# Nanobody substitutions against a Streptomyces aldolase

The target was 4-hydroxy-4-methyl-2-oxoglutarate aldolase from Streptomyces, and the binder was a 125-residue nanobody (VHH).

Target sequence: MSITPVPTADLYDEHGEALDICTTGFRQFGGRRLFAGPVRTVRCHEDNALLRELVHTPGEGAVLVVDGGGSPRTALVGDLIAGAAERNGWAGLIINGSVRDSVALGGLDLGVKALGTVPRKSGKTGAGAVDEPVTIGEVTFRAGDTVHADDDGVVVLRG

Starting nanobody: QVQLVETGGGLVQTGGSLRLSCKASGRTDDIGITGWFRQAPGKERDFVAKISFTGRTKTYADSVKGRFTISRDNASNMVYLLMNNLKPEDTAVYYCAAALWDNYLTTDPEEYAYWGQGTQVTVSS

Computed backbone of the complex, before any changes:
Amino acid sequence: MSITPVPTADLYDEHGEALDICTTGFRQFGGRRLFAGPVRTVRCHEDNALLRELVHTPGEGAVLVVDGGGSPRTALVGDLIAGAAERNGWAGLIINGSVRDSVALGGLDLGVKALGTVPRKSGKTGAGAVDEPVTIGEVTFRAGDTVHADDDGVVVLRG
Amino acid sequence: QVQLVETGGGLVQTGGSLRLSCKASGRTDDIGITGWFRQAPGKERDFVAKISFTGRTKTYADSVKGRFTISRDNASNMVYLLMNNLKPEDTAVYYCAAALWDNYLTTDPEEYAYWGQGTQVTVSS
């Protein structure tokens, strides 16, 4: 039932301008450098309670797209949350925001893309939304879409 | 490192209502899920309901669905169990329990790391 990841350049060669291509310049932190899956989403601001809960549920090969508003001030994901995502069968995390524990993240069989790193933890109030559309890098990610990601970028095939 | 204290038990007539409260203190952000269990005399401890840290995920035992409601207030570190339409078979000691994040989806009492002392609920006919 898992989606086989396809290199993003190959998807562009196949689909051309019909492919939604995220323009955000993500950095690659996770050990899985090519990944794909059905999209799940979280929108939050410097608060990781929703995404923390979600990654402790069965991922079933999904990719979690987190719109953290691009905040450089707090980390949304560290080694414990990313470890839970790996153990629970998530294919990857794509984070419009910051992470921490970057060396440990590189040791996981999990896709992790983010804007950068910061050592400060996020709050845990639970503010935000789950599985509502999020727009990052000129692409609107909707739950149920298919995302593919590699070192060259992040692209979406509509669900 | 987590302490749980239940209140709100008591005697109530069939058809009545009670609200149980569970106050958590200590390292409360280590708790992924909080649940209620009950133990009737001579019986094993049975799952009643659980609620996730954010309150977005709630699960109920079949025997209480539609009658009991679990909720939480993170500002006060409180979890509540509102019990409506109580029946004599609901008579039990009710325990609040907490599981850490690694055991997030559990209803198995052996996977809950922290327990309260329990509060008696008695439903008279």

The site on the target comprised helical residues Ala49, Leu50, Arg52, Glu53, His56 and Arg87, loop residues Thr57, Pro58 and Lys124, and Val130 on a strand. The starting nanobody met it mainly through CDR2 and CDR3. Numbering is sequential along each chain and follows no antibody scheme. All structures and binding outcomes here were predicted by computation, and none came from an assay.

## 1. F53G

The F53G substitution was predicted to weaken binding greatly. Binder Phe53, in CDR2, had only grazed the target's Ala49, Glu53 and Lys124, yet with glycine there the nanobody could not be placed reliably. Such light contacts do not explain the loss, though the ring may have helped shape the loop.

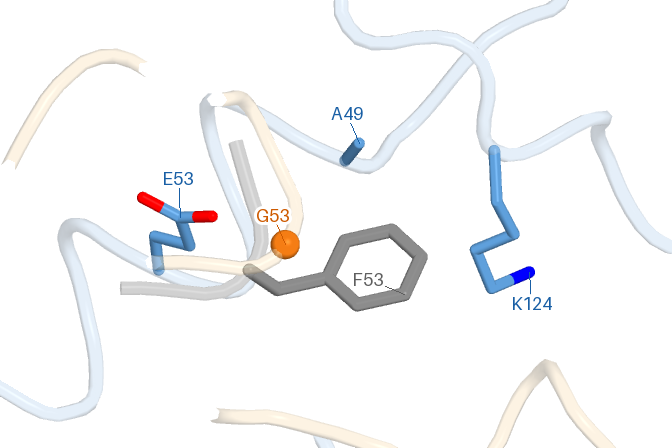
F53G beside target Ala49, Glu53 and Lys124, with the old side chain in gray, the new one in orange and target residues in blue. Each close-up shows one of several predicted models, with close polar atoms joined by dashes; the text counts only contacts that most of the models share.

## 2. S52G, T54I and D102Y

The mutant carrying S52G, T54I and D102Y had a far looser predicted grip than the starting design. In CDR2, Ser52 and Thr54 had hydrogen-bonded to target Glu53, while Asp102 in CDR3 had formed a salt bridge with target Arg87. The replacements removed the hydroxyls and the charge, and no dependable pose emerged. The loss could not be assigned to any one substitution.

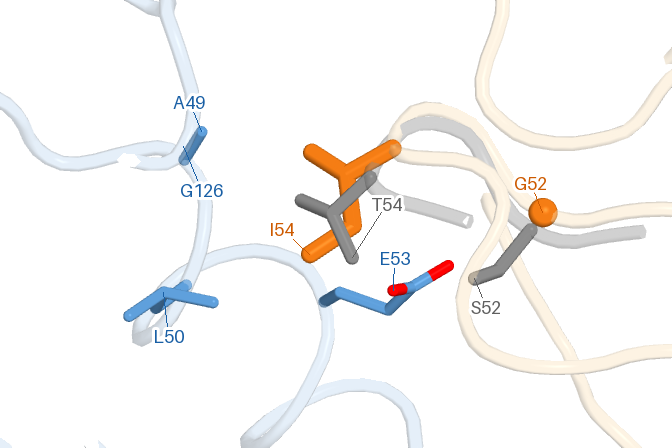
T54I and S52G near target Ala49, Leu50, Glu53 and Gly126.

## 3. D29N, F53L and R56E

With D29N, F53L and R56E, the nanobody was expected to associate far less readily than the starting design. Asp29 in CDR1 had brushed target Arg52 and Lys124, Phe53 had made only light contact, and Arg56 in CDR2 had rested against target Leu50 and Val130. The mutant's position was uncertain. A new carboxylate near the target's Glu53 might have been repelled, but the effects were not separated.

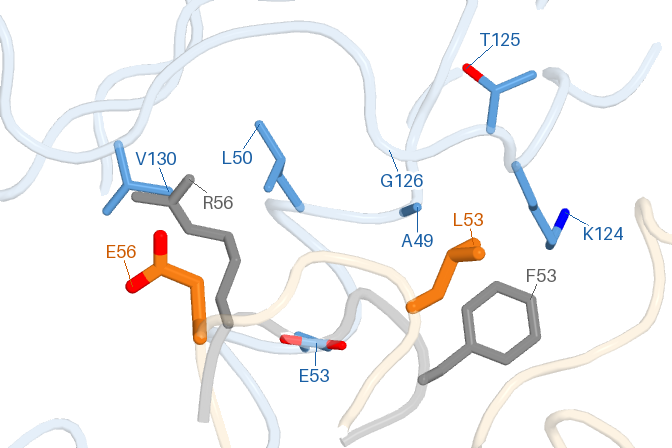
F53L and R56E among target residues including Leu50, Glu53, Lys124 and Val130.

## 4. F53Y, T54H and W101G

The computed verdict on F53Y, T54H and W101G was sharply reduced binding. Trp101 in CDR3 had covered the target's Arg52, Glu53 and His56, a surface that glycine cannot fill. Histidine also put a bulky ring where Thr54 had fitted against target Ala49, Leu50 and Glu53, and position 53 gained a hydroxyl. Any of these may have contributed, and no credible complex was obtained.

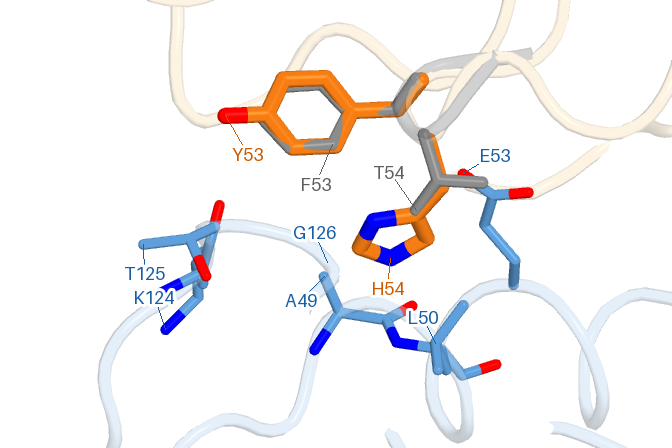
T54H and F53Y, with the mutant laid onto the earlier design's pose, near target Ala49, Leu50, Glu53 and Lys124.

## 5. Y104F

Predicted affinity after Y104F stood above that of the starting design. Tyr104 in CDR3 had lain against target Glu53, His56 and Thr57 and hydrogen-bonded to Glu53. Phenylalanine kept the packing without that bond, and binder Leu105 lost contact with target Pro58. The ring therefore seemed to matter more than the hydroxyl, whose bond may not have repaid the cost of shedding water. This mutant became the best design so far.

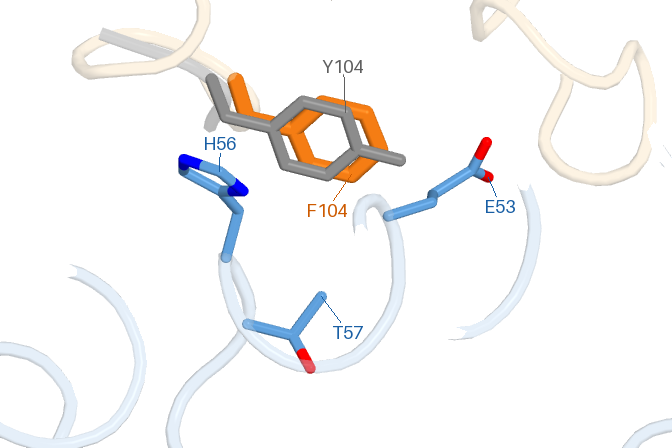
Y104F against target Glu53, His56 and Thr57.

## 6. S52I

The modelled effect of S52I was to weaken binding severely relative to the Y104F design. Binder Ser52 had hydrogen-bonded to target Glu53, and with isoleucine no trustworthy pose was found. A branched hydrocarbon cannot donate that bond and would crowd the carboxylate, which suggested a need for a small polar side chain.

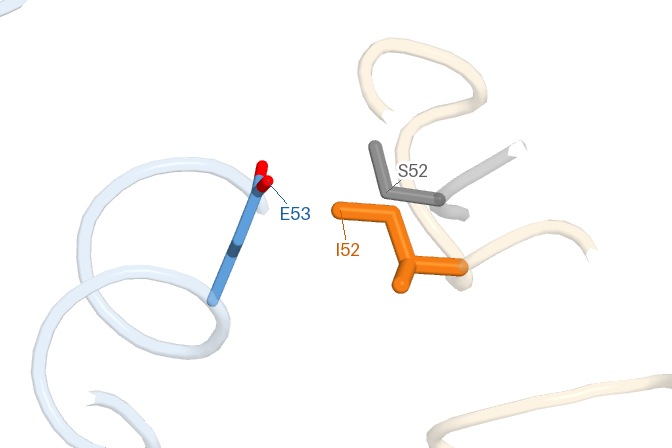
S52I next to target Glu53.

## 7. T54S

The T54S mutant's computed hold on the target was much looser than that of the best design so far. Serine preserved the backbone and side-chain hydrogen bonding of binder Thr54 to target Glu53, but lost the packing against Ala49, Leu50 and Glu53. The residues differ by only a methyl group, so that small nonpolar contact appeared to be important.

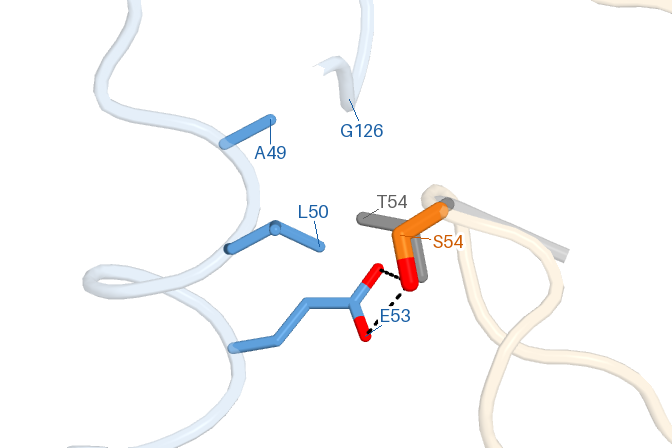
T54S beside target Ala49, Leu50, Glu53 and Gly126.

## 8. I31T

The I31T mutant was predicted to associate more readily than the best design so far. Neither residue at this CDR1 position made steady contact with the target. Elsewhere, a backbone hydrogen bond between binder Asp29 and target Arg52 disappeared, as did the packing of binder Phe53 against target Ala49. These losses do not account for the gain, which may have come from a shift in the loop. I31T was carried forward with Y104F.

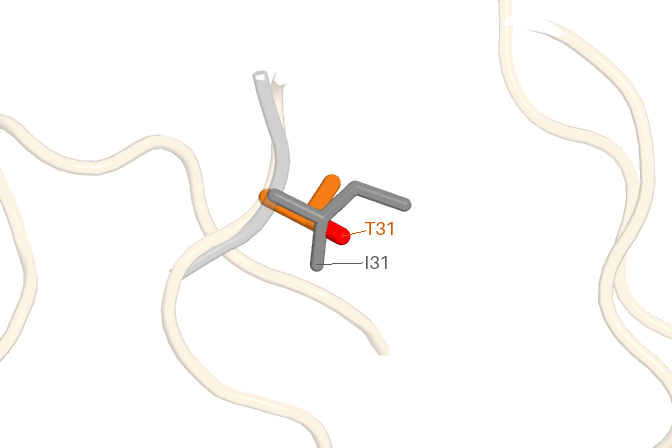
I31T, with no target residue close enough to be drawn.

## 9. F104W

For F104W, the modelled verdict was heavily reduced binding. Tryptophan kept the contacts of binder Phe104 with target Glu53, His56 and Thr57, and even added a hydrogen bond to the backbone of His56. The contacts thus offered no explanation, although the larger ring system may have fitted only with strain.

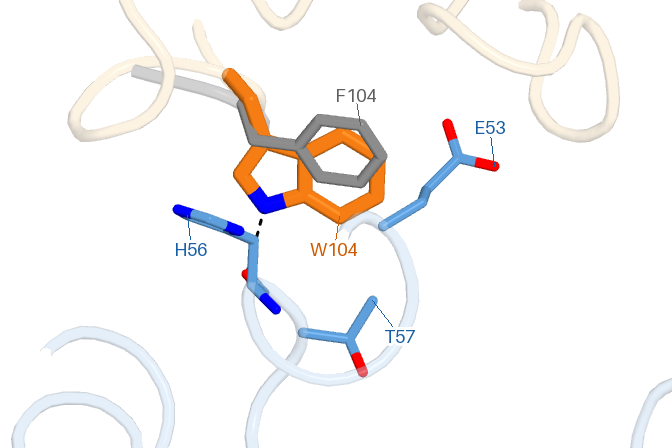
F104W against target Glu53, His56 and Thr57.

## 10. F104G

Expected affinity after F104G fell far below that of the best design so far. Glycine made no lasting contact where the binder's phenyl ring had covered target Glu53, His56 and Thr57. Together with the tyrosine and tryptophan results, this suggested that the patch suited a plain ring of moderate size.

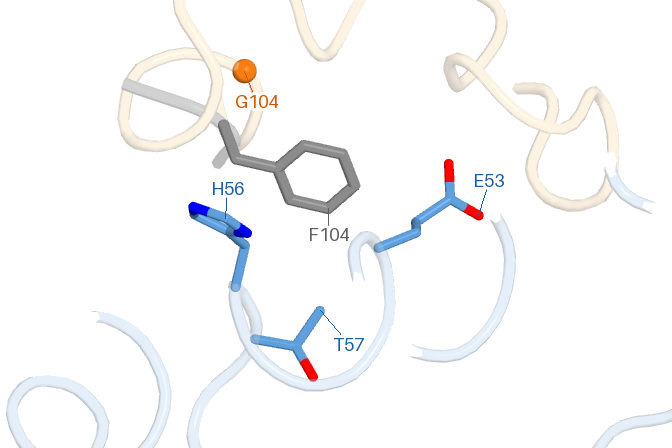
F104G opposite target Glu53, His56 and Thr57.

## 11. F53I

F53I was predicted to weaken binding. In the best design so far, binder Phe53 skimmed target Arg52, Glu53 and Lys124, whereas isoleucine reached only Arg52 and Glu53, again lightly. The penalty was milder than for glycine in the starting design. Hydrophobic bulk may thus have stood in for part of the ring's role, though the contacts changed too little to say.

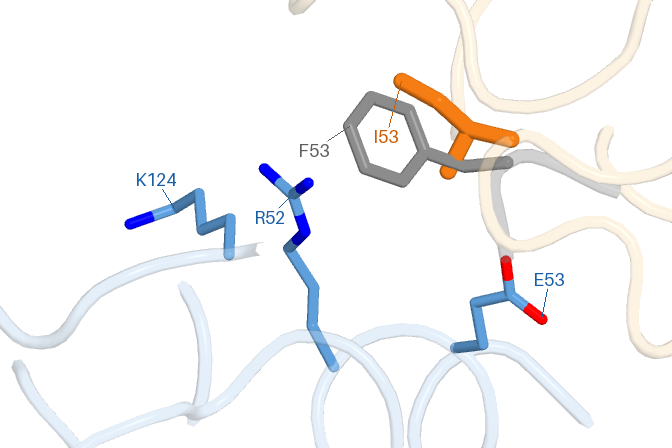
F53I near target Arg52, Glu53 and Lys124.

## 12. S52R, W101Y and D102S

The predicted grip of the S52R, W101Y and D102S mutant was far looser than that of the best design so far, and its placement was unresolved. Arginine could in principle pair with target Glu53, but may have been too long for the space Ser52 occupied. Tyrosine offered less surface than Trp101, and serine lacked the charge that Asp102 had presented to target Arg87. Their separate costs remained unknown.

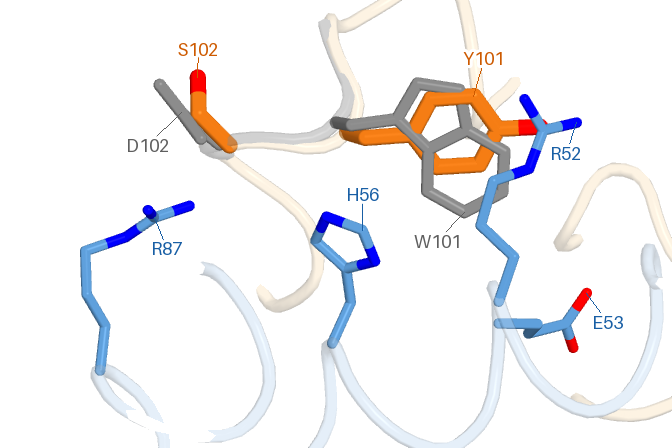
W101Y and D102S, with the mutant laid onto the earlier design's pose, near target Arg52, Glu53, His56 and Arg87.

## 13. D29Y, F53Y and L105S

With D29Y, F53Y and L105S, association was computed to be much less favorable than for the best design so far. In that design, binder Asp29 formed a salt bridge with target Arg52, and Leu105 in CDR3 leaned on target Pro58. The substitutions removed that charge and the leucine's nonpolar bulk, and added a hydroxyl at position 53. No convincing pose resulted, and no single cause could be identified.

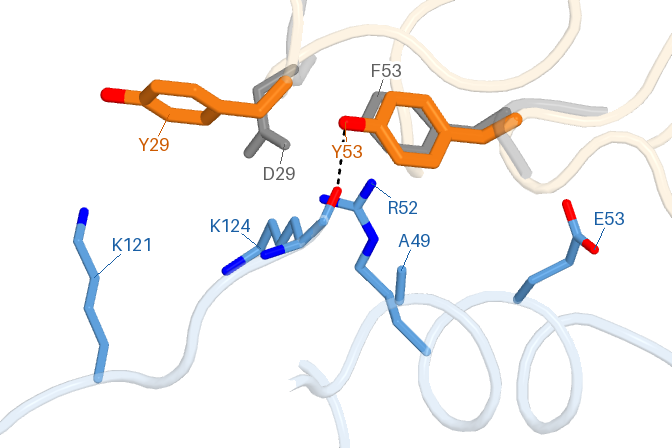
F53Y and D29Y near target Ala49, Arg52, Glu53, Lys121 and Lys124.

## 14. I33A, R56H and T57N

The predicted verdict on I33A, R56H and T57N was improved binding. Position 33 in CDR1 had no steady target contact before or after. In CDR2, the binder's new His56 kept the contact with target Leu50 but lost Val130, and Asn57 grazed target Glu53 just as threonine had. Binder Leu105 gained packing against the target's Thr57, hinting at slightly different seating. No substitution could be credited individually, and all three joined the best design so far.

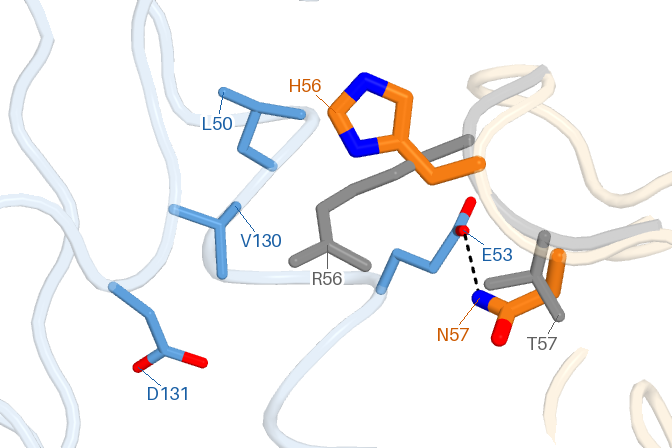
R56H and T57N near target Leu50, Glu53, Val130 and Asp131.

## 15. D29H, W101Y and F104T

Modelled affinity after D29H, W101Y and F104T lay far below that of the best design so far. Binder His29 traded the salt bridge with target Arg52 for a backbone hydrogen bond and contact with target Lys124. Tyr101 still met target Arg52 and His56 but not Glu53, while Thr104 reached only Glu53. Binder Asp102 settled against target His56 and lost its salt bridge with Arg87. Lost charge pairing and thinner aromatic cover plausibly acted together.

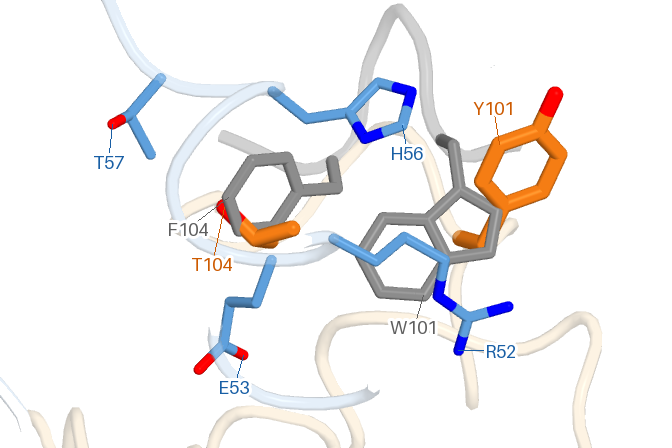
F104T and W101Y against target Arg52, Glu53, His56 and Thr57.

## 16. T54I

In the model, T54I weakened binding. Isoleucine retained the packing of binder Thr54 against target Ala49, Leu50 and Glu53 but lost the hydrogen bonding to Glu53, and binder His56 parted from target Leu50. Serine had kept the bonds without the packing, so threonine was probably favored because it supplied both.

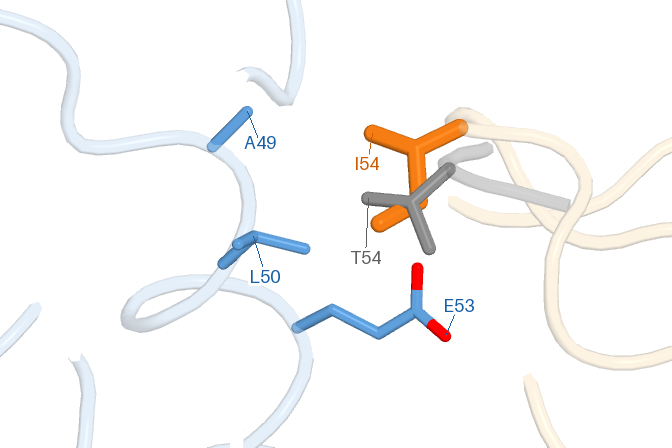
T54I beside target Ala49, Leu50 and Glu53.

## The final design and what the target favors

The best design overall was mutant 14, which carried I31T, I33A, R56H, T57N and Y104F. It was predicted to bind far better than the starting nanobody, with moderate confidence in the modelled interface.

Final nanobody: QVQLVETGGGLVQTGGSLRLSCKASGRTDDTGATGWFRQAPGKERDFVAKISFTGHNKTYADSVKGRFTISRDNASNMVYLLMNNLKPEDTAVYYCAAALWDNFLTTDPEEYAYWGQGTQVTVSS

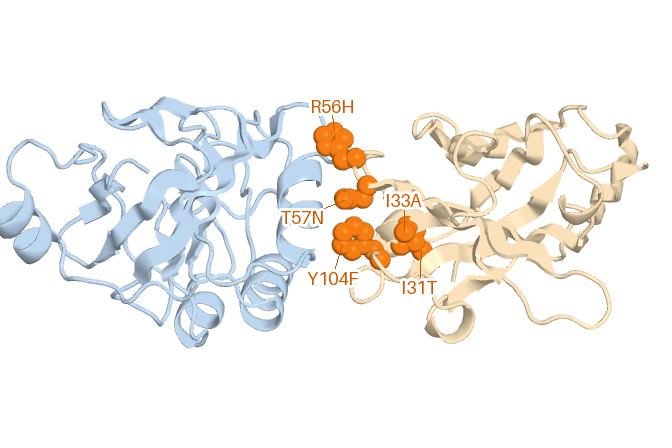
The final complex, with the target in pale blue, the binder in pale orange and the side chains that differ from the start as orange spheres.

The predictions favored a binder organized around the target's Glu53. In CDR2, that meant a small hydrogen-bond donor at position 52 and threonine at 54, bonding to Glu53 while fitting against Ala49 and Leu50. Phenylalanine was preferred at binder position 53 despite its light contacts, and histidine at 56 sufficed to reach target Leu50.

In CDR3, the predictions favored phenylalanine at 104, over the target's Glu53, His56 and Thr57. Binder Trp101 covered target Arg52, Glu53 and His56, Leu105 met target Thr57, and Asp102 and CDR1's Asp29 paired with target Arg87 and Arg52, respectively. These looked worth keeping, although each was changed only in combination.

The predictions argued against hydrophobic bulk at binder position 52, losing either the methyl or the hydroxyl at 54, removing the ring at 53, and enlarging or stripping the ring at 104. An extra hydrogen bond was no guarantee of better predicted binding, whereas threonine at 31 helped without any steady contact with the target.